# Exploring side chains on a minibinder against antibiotic biosynthesis monooxygenase

The target is a bacterial antibiotic biosynthesis monooxygenase, or possibly one domain of it. Its binding site combines a helical surface with an adjoining strand.

Target sequence: MLVSAITTWEGTPAAIEQVIVGSRDAAPIHERLGARNPRLMRSFAGGDMDRVEYMIDFDSFEACGAFTDAMMADEWFQGMTAAVAAAYPDLKNCGTRFAYDAI

Starting 83-residue binder: MISKKEMYELKEESEEENGGFPLKFRGEFEKDGEEYEFLIVLFEGKIYLAIYDENDDAVFATSEDDTFSTFADAFKLVEDRMK

Backbone model:
Amino acid sequence: MLVSAITTWEGTPAAIEQVIVGSRDAAPIHERLGARNPRLMRSFAGGDMDRVEYMIDFDSFEACGAFTDAMMADEWFQGMTAAVAAAYPDLKNCGTRFAYDAI
Amino acid sequence: MISKKEMYELKEESEEENGGFPLKFRGEFEKDGEEYEFLIVLFEGKIYLAIYDENDDAVFATSEDDTFSTFADAFKLVEDRMK
Repeated sequence: MLVSAITTWEGTPAAIEQVIVGSRDAAPIHERLGARNPRLMRSFAGGDMDRVEYMIDFDSFEACGAFTDAMMADEWFQGMTAAVAAAYPDLKNCGTRFAYDAI
Repeated sequence: MISKKEMYELKEESEEENGGFPLKFRGEFEKDGEEYEFLIVLFEGKIYLAIYDENDDAVFATSEDDTFSTFADAFKLVEDRMK
């Protein structure tokens, strides 16, 4: 079952640019940890320019969980969470939602 | 069992503690025409999971003394409930 994990970020324009830059570094790390097709989506039209969504795919919810376990142990992730905490409230992690392929 | 209100309060406390990432795991699924909501929260090193039906009644919920050790196991329980 295809599962997508979708993390929403909001912030000042400068903070959002840092998420965009940081996502380029994150993507290959996330792929190494088992995620597929990492992508950062920003509104072109019909949405807020100060919000971005980072998306990664898995073959199951269990695979999502295993990735999360591996990510929480990773040094890059631990450094990133410290940077995010220091940037709050200019940068806000709005959370991660899960969607699955219903067809 | 943790109520849905208590689970959301725990989620908010967890967000403040950890800078908001990755502690907002929420999803919905449908089984046999009924909708369910699940929440997974990391707080003070413990992984809480709750699954609520349309009436906000828990069909599964951890307690403070009975939490998950890994996210893989918590997500697997959700996946098994979807089947």

On the target, helices supply most of the site from Phe61 to Ala85, and strand residues follow from Leu91 to Tyr100. All structures and binding effects described here are computed predictions, not laboratory measurements. Each step modifies the template, meaning the best design so far, and is compared with it.

## Step 1: Phe21Ala + Lys24Arg + Arg26Lys

Predicted affinity is about unchanged, so the start remains the template. In the binder's loop, Ala21 gives up the ring's packing against target Trp9, Phe77, Met80 and Thr81. Both strand replacements gain backbone hydrogen bonds with target Thr96, which may compensate.

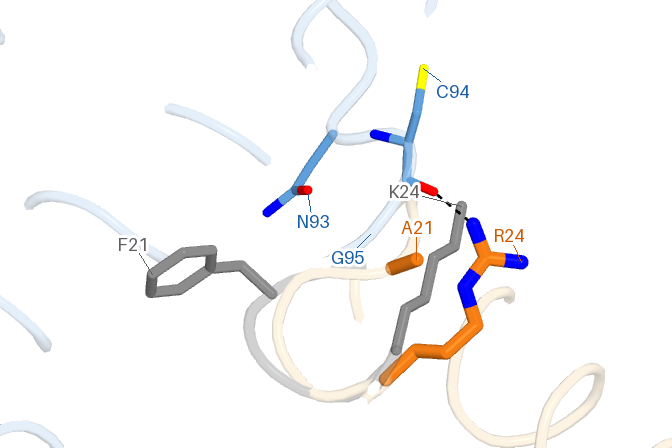
Phe21Ala + Lys24Arg near target Asn93, Cys94 and Gly95, with old side chains overlaid in gray, new ones orange and target residues blue. Only one of the repeated predictions is pictured each time, with dashes for its possible hydrogen bonds; the text follows the consensus of the predictions, so the two can differ.

## Step 2: Gly20Phe + Lys24Glu + Phe71Met

This variant comes out roughly level in the prediction. Phe20 finds no lasting partner, while Glu24 pairs its backbone with target Thr96. On the binder's second helix, Met71 preserves packing against target Gly65, Thr68 and Asp69 and adds Met72.

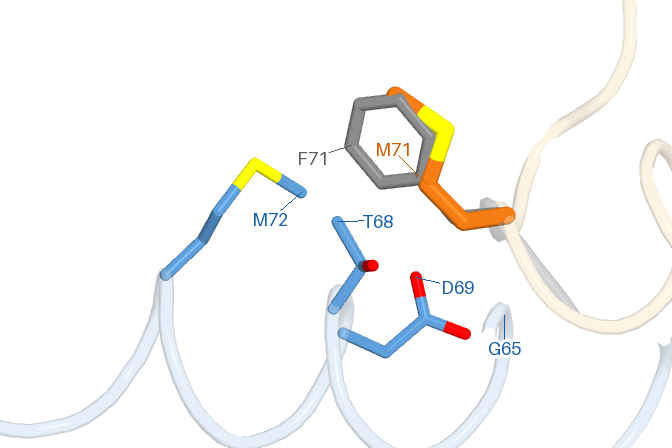
Phe71Met beside target Gly65, Thr68, Asp69 and Met72.

## Step 3: Phe21Val + Phe25Asn

Modelled binding hardly moves. Val21 trades the ring's broad packing for target Val84 alone, and Asn25, in the first strand, loses close contact with target Thr68, Thr96 and Phe98. The contacts do not explain this tolerance.

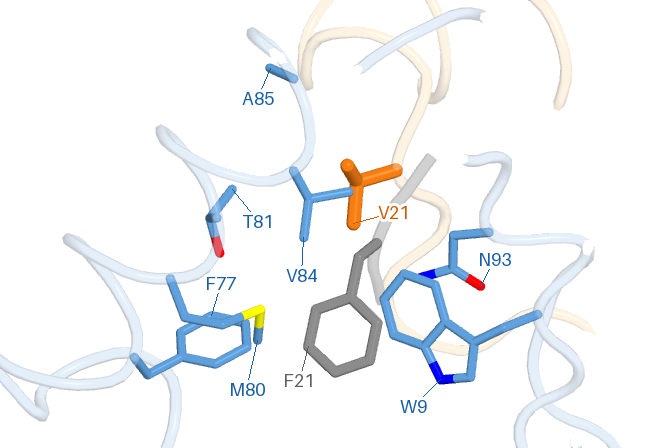
Phe21Val with target Trp9, Phe77, Met80 and Val84.

## Step 4: Glu30Lys + Leu42Ile + Thr70Arg

These replacements leave predicted affinity much the same. Loop residue Arg70 gains a salt bridge to target Asp69, but Ile42 in the second strand largely loses target Met72, perhaps offsetting it. Binder position 30 still only grazes target Tyr100.

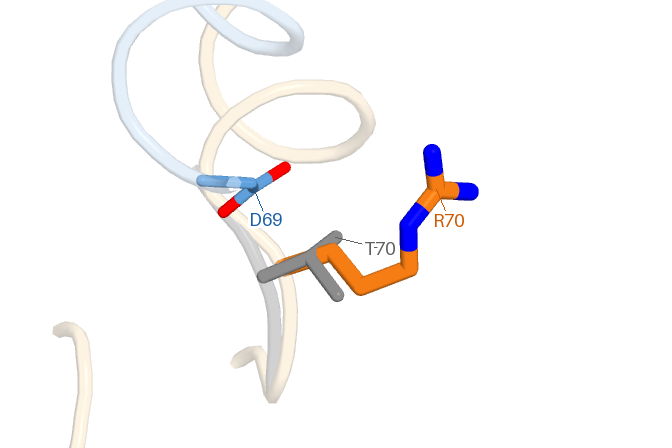
Thr70Arg beside target Asp69.

## Step 5: Phe25Tyr + Phe38Leu + Phe71Met

The prediction is close to a tie. Tyr25 and Met71 reproduce the contacts of the phenylalanines they replace, suggesting that other bulky groups can serve. Leu38 loses only a faint contact with target Phe98.

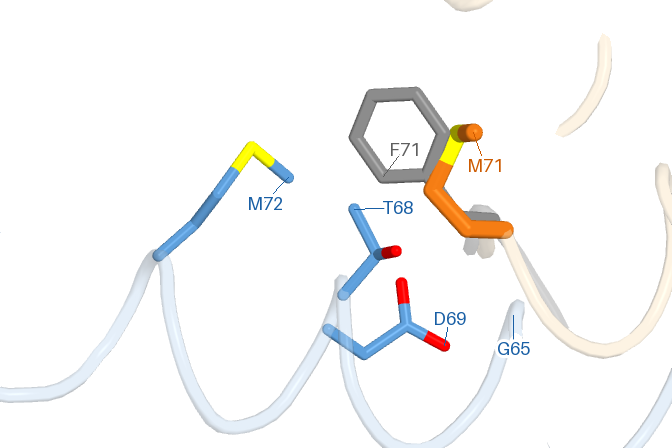
Phe71Met with target Gly65, Thr68, Asp69 and Met72.

## Step 6: Phe29Leu + Glu30Leu + Phe71Tyr

Predicted binding holds about steady, and the start is still the template. Tyr71 packs as phenylalanine does and keeps the backbone hydrogen bond to target Asp69. Binder strand positions 29 and 30 have little contact to lose.

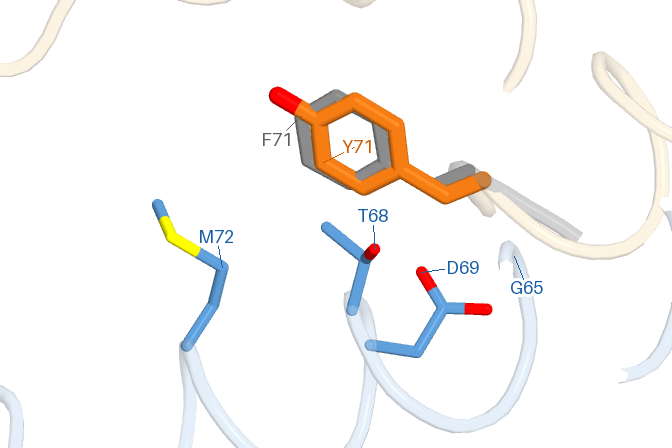
Phe71Tyr beside target Gly65, Thr68, Asp69 and Met72.

## Step 7: Asn18Thr + Ala72Lys

Predicted affinity is higher, and both replacements enter the template. Lys72, on the second helix, retains alanine's contacts with target Ala66 and Asp69 and reaches Glu62 to form a salt bridge. Thr18, on the first helix, merely brushes target Ala85. Charge pairing is a plausible explanation, though neither replacement is tested alone.

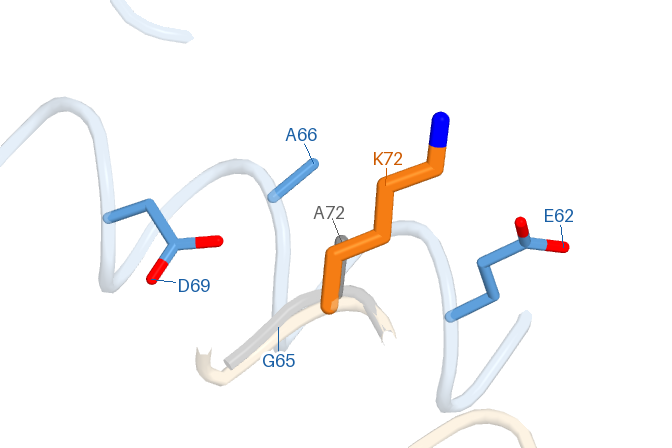
Ala72Lys among target Glu62, Gly65, Ala66 and Asp69.

## Step 8: Phe21Asn + Arg26Lys + Lys76His

This set is predicted to boost binding and is carried forward. Asn21 exchanges aromatic packing for hydrogen bonds to target Thr81 and Asn93. Lys26 adds a backbone bond with target Phe98, His76 hydrogen-bonds to target Glu62, and unchanged Glu15 engages target Tyr88. The credit cannot be divided among these gains.

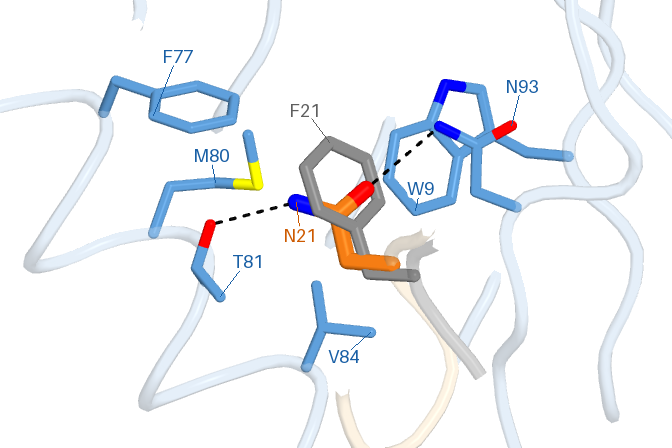
Phe21Asn with target Phe77, Thr81, Val84 and Asn93.

## Step 9: Glu15Gln + Lys26Glu

The template stays, as predicted affinity scarcely changes. On the first helix, Gln15 swaps target Tyr88 for Lys92 and the Asn93 backbone. Glu26 keeps its backbone bond with target Thr96 but loses the one with Phe98.

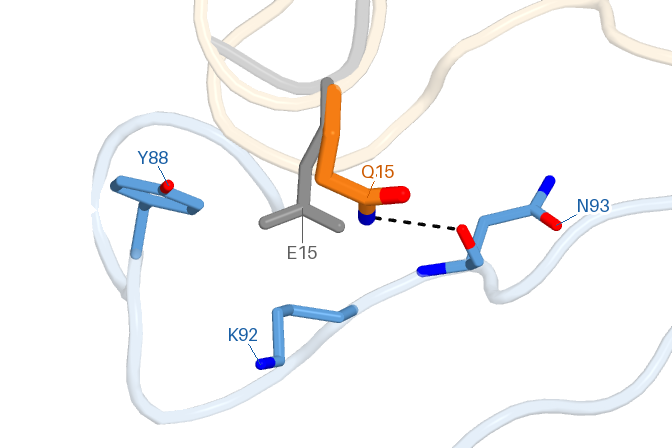
Glu15Gln near target Tyr88, Lys92 and Asn93.

## Step 10: Lys11Tyr + Asn21Phe + His76Lys

The variant comes out behind in the prediction. Phe21 rests against target Phe77, Met80 and Thr81, but hydrogen bonds from binder positions 15, 20, 21 and 76 disappear, possibly outweighing that packing. Tyr11 makes no stable target contact.

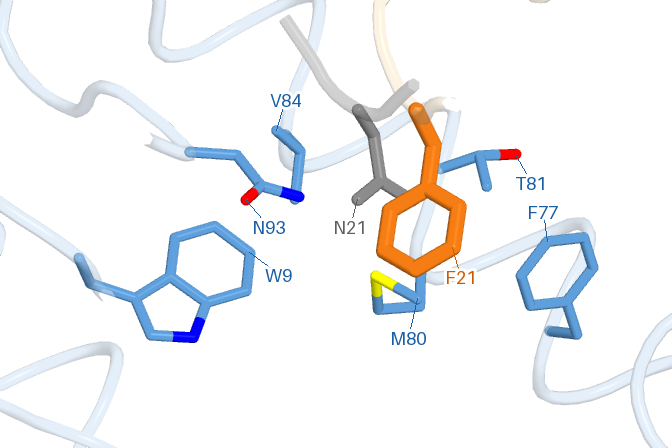
Asn21Phe with target Phe77, Met80, Thr81 and Asn93.

## Step 11: Asn21Phe + Leu49Ala + His76Lys

Predicted affinity is far lower. Phe21 packs broadly, yet the same hydrogen bonds vanish. Binder position 49, in the third strand, has no steady target contact, so shortening it might weaken the binder's own core.

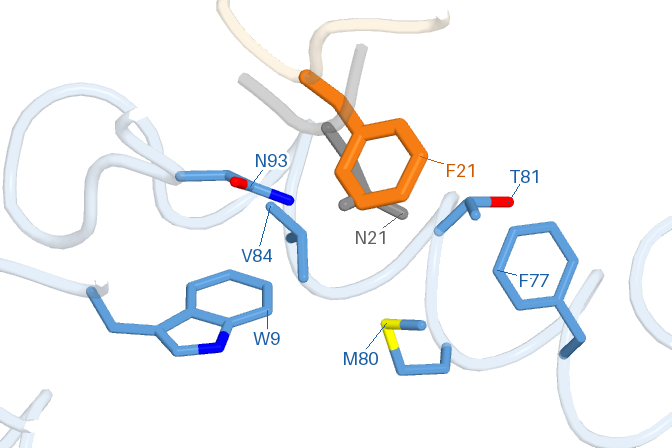
Asn21Phe among target Trp9, Phe77, Met80 and Val84.

## Step 12: Asn21Phe + Lys26Arg

This pair is predicted to destabilize the complex greatly. Phe21 substitutes packing for the hydrogen bonds to target Thr81 and Asn93, while Arg26 retains both backbone bonds. The contacts leave the size of the drop unexplained.

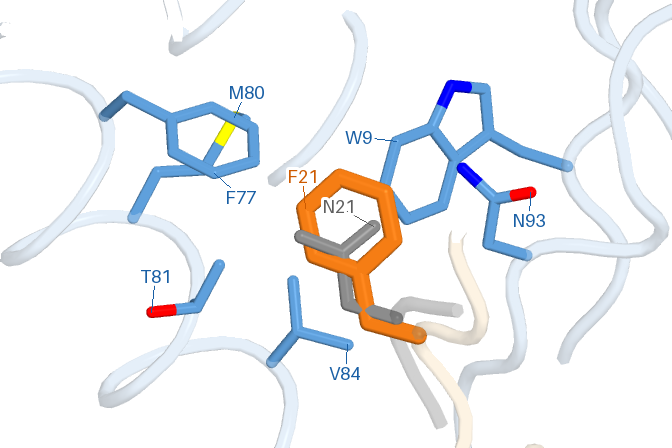
Asn21Phe beside target Trp9, Thr81, Val84 and Asn93.

## Step 13: Asn21Phe + Lys26Glu

Together these are predicted to diminish binding. Glu26 preserves backbone pairing with target Thr96 and Phe98, and Phe21 again sacrifices hydrogen bonds. Since Glu26 is tolerated in step 9, losing Asn21 is the likelier cause.

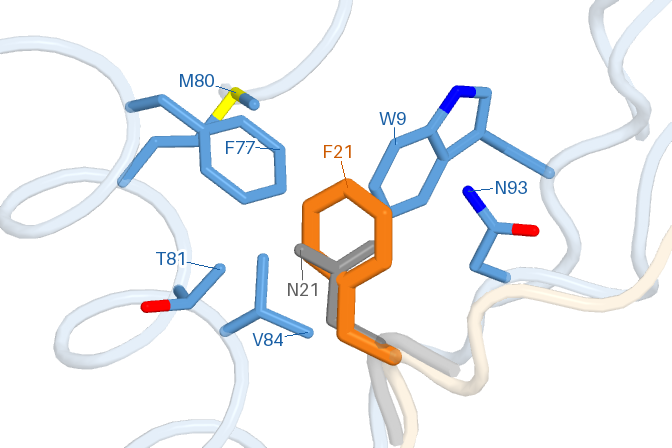
Asn21Phe near target Phe77, Met80, Thr81 and Asn93.

## Step 14: Gly19Tyr + Asn21Tyr + Glu28Trp

In the prediction, this trio falls far behind. Loop residue Tyr19 meets target Tyr88, which loses its contacts with binder Glu15, suggesting competition. Tyr21 lies against target Phe77 and Thr81 without asparagine's hydrogen bonds, and strand residue Trp28 finds no consistent partner.

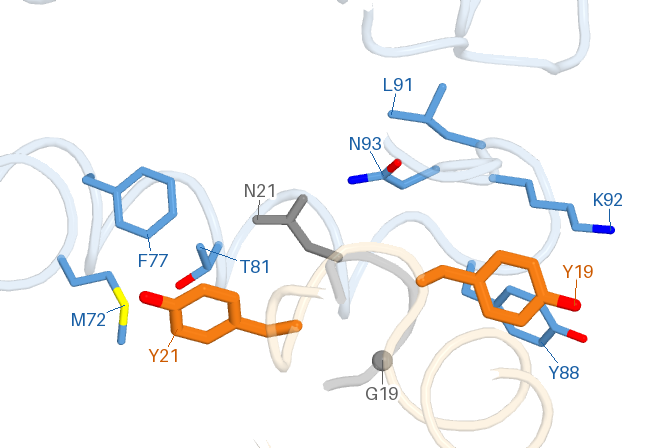
Gly19Tyr + Asn21Tyr with target Phe77, Thr81, Tyr88 and Asn93.

## Step 15: Phe71Ile + Glu79Ile + Met82Trp

Predicted affinity is much lower with these second-helix replacements. Branched Ile71 loses target Gly65 and Met72, and Ile79 cannot make glutamate's hydrogen bonds to the backbone of target Phe61 and Glu62. Trp82 keeps methionine's partners. Either loss may matter, as may hydrogen bonds lost from binder Glu15 and Asn21.

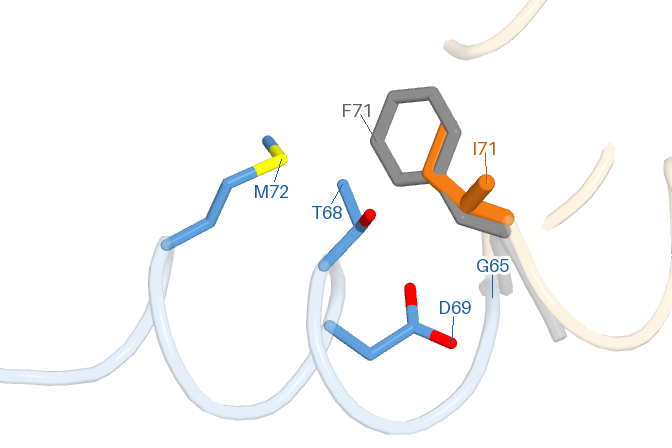
Phe71Ile beside target Gly65, Thr68, Asp69 and Met72.

## Step 16: Phe29Trp + Lys72Ile + His76Asn

Computed binding is essentially unchanged, leaving the step 8 template in place. Ile72 loses the salt bridge but adds packing against target Gly65, so the charge appears replaceable. Asn76 maintains the hydrogen bond to target Glu62, and Trp29 remains peripheral.

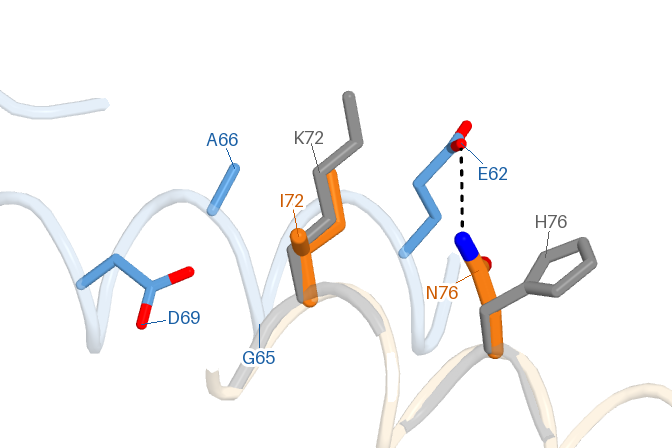
Lys72Ile + His76Asn with target Glu62, Gly65, Ala66 and Asp69.

## Step 17: Asn21Phe + Lys24Phe + His76Lys

This combination is predicted to stabilize the complex and becomes the template. Phe21 packs widely and Lys76 touches target Glu62, both giving up hydrogen bonds. Phe24, like lysine, covers target Gly95 and pairs with Thr96. The binder's Glu28 backbone gains a bond to target Tyr100, while Lys26 loses its bond to target Phe98.

Steps 10 and 11 share the replacements at 21 and 76, which points to Phe24, whose ring may fit over the space glycine leaves. Each of those steps carries another replacement, however, so this remains an inference.

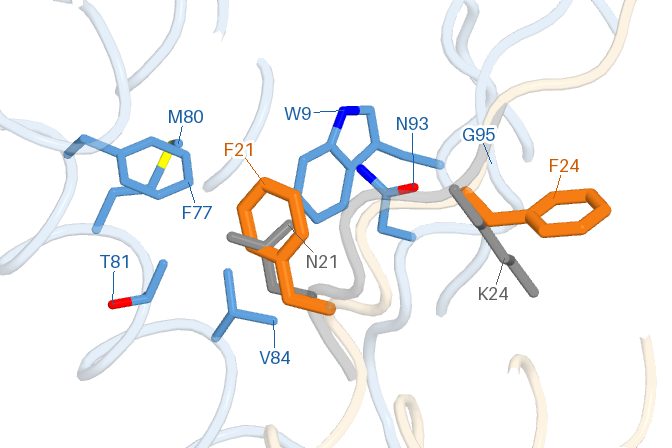
Asn21Phe + Lys24Phe with target Trp9, Phe77, Met80, Asn93 and Gly95.

## Step 18: Gly19Ile + Phe24Glu

These replacements are predicted to diminish binding sharply. Glu24 loses both the packing on target Gly95 and the bond with Thr96. Ile19 contacts target Tyr88 as binder Glu15 lets go, echoing step 14, and binder Gly20 loses its backbone bond with target Asn93.

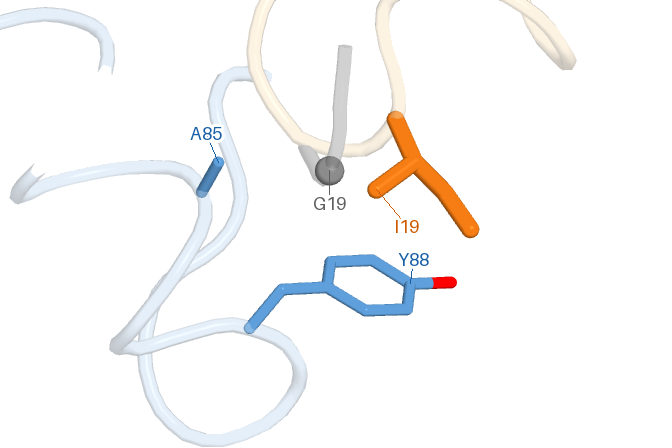
Gly19Ile near target Ala85 and Tyr88.

## The resulting design: Asn18Thr + Lys24Phe + Arg26Lys + Ala72Lys

The step 17 design is the best overall. It comes out far ahead of the start in the prediction, with a confidently modelled interface.

Final sequence: MISKKEMYELKEESEEETGGFPLFFKGEFEKDGEEYEFLIVLFEGKIYLAIYDENDDAVFATSEDDTFSTFKDAFKLVEDRMK

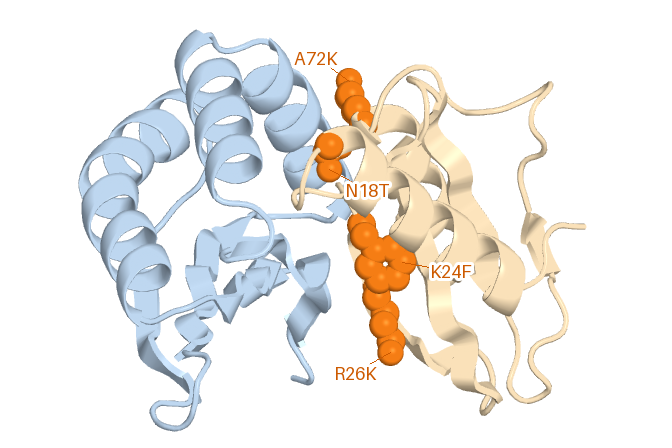
The final complex, with the target pale blue, the binder pale orange and side chains differing from the start as orange spheres.

## What this target wants from a binder

The predictions favor a binder strand whose positions 24 and 26 pair with the backbone of target Thr96, with Phe24 over target Gly95 and Phe25 against target Phe98. Binder position 21 can use asparagine for hydrogen bonds or phenylalanine for broad packing, although phenylalanine overtakes asparagine only alongside Phe24.

On the second helix, the models accept phenylalanine, methionine or tyrosine at 71, lysine or isoleucine at 72, and a polar side chain at 76 facing target Glu62. The best design also surrounds target Phe61 with hydrophobic Phe38, Phe75 and Met82 and hydrogen-bonding Glu79.

The predictions argue against bulk at binder position 19, shortening Leu49, and isoleucines at 71 and 79, though each warning rests on combined replacements.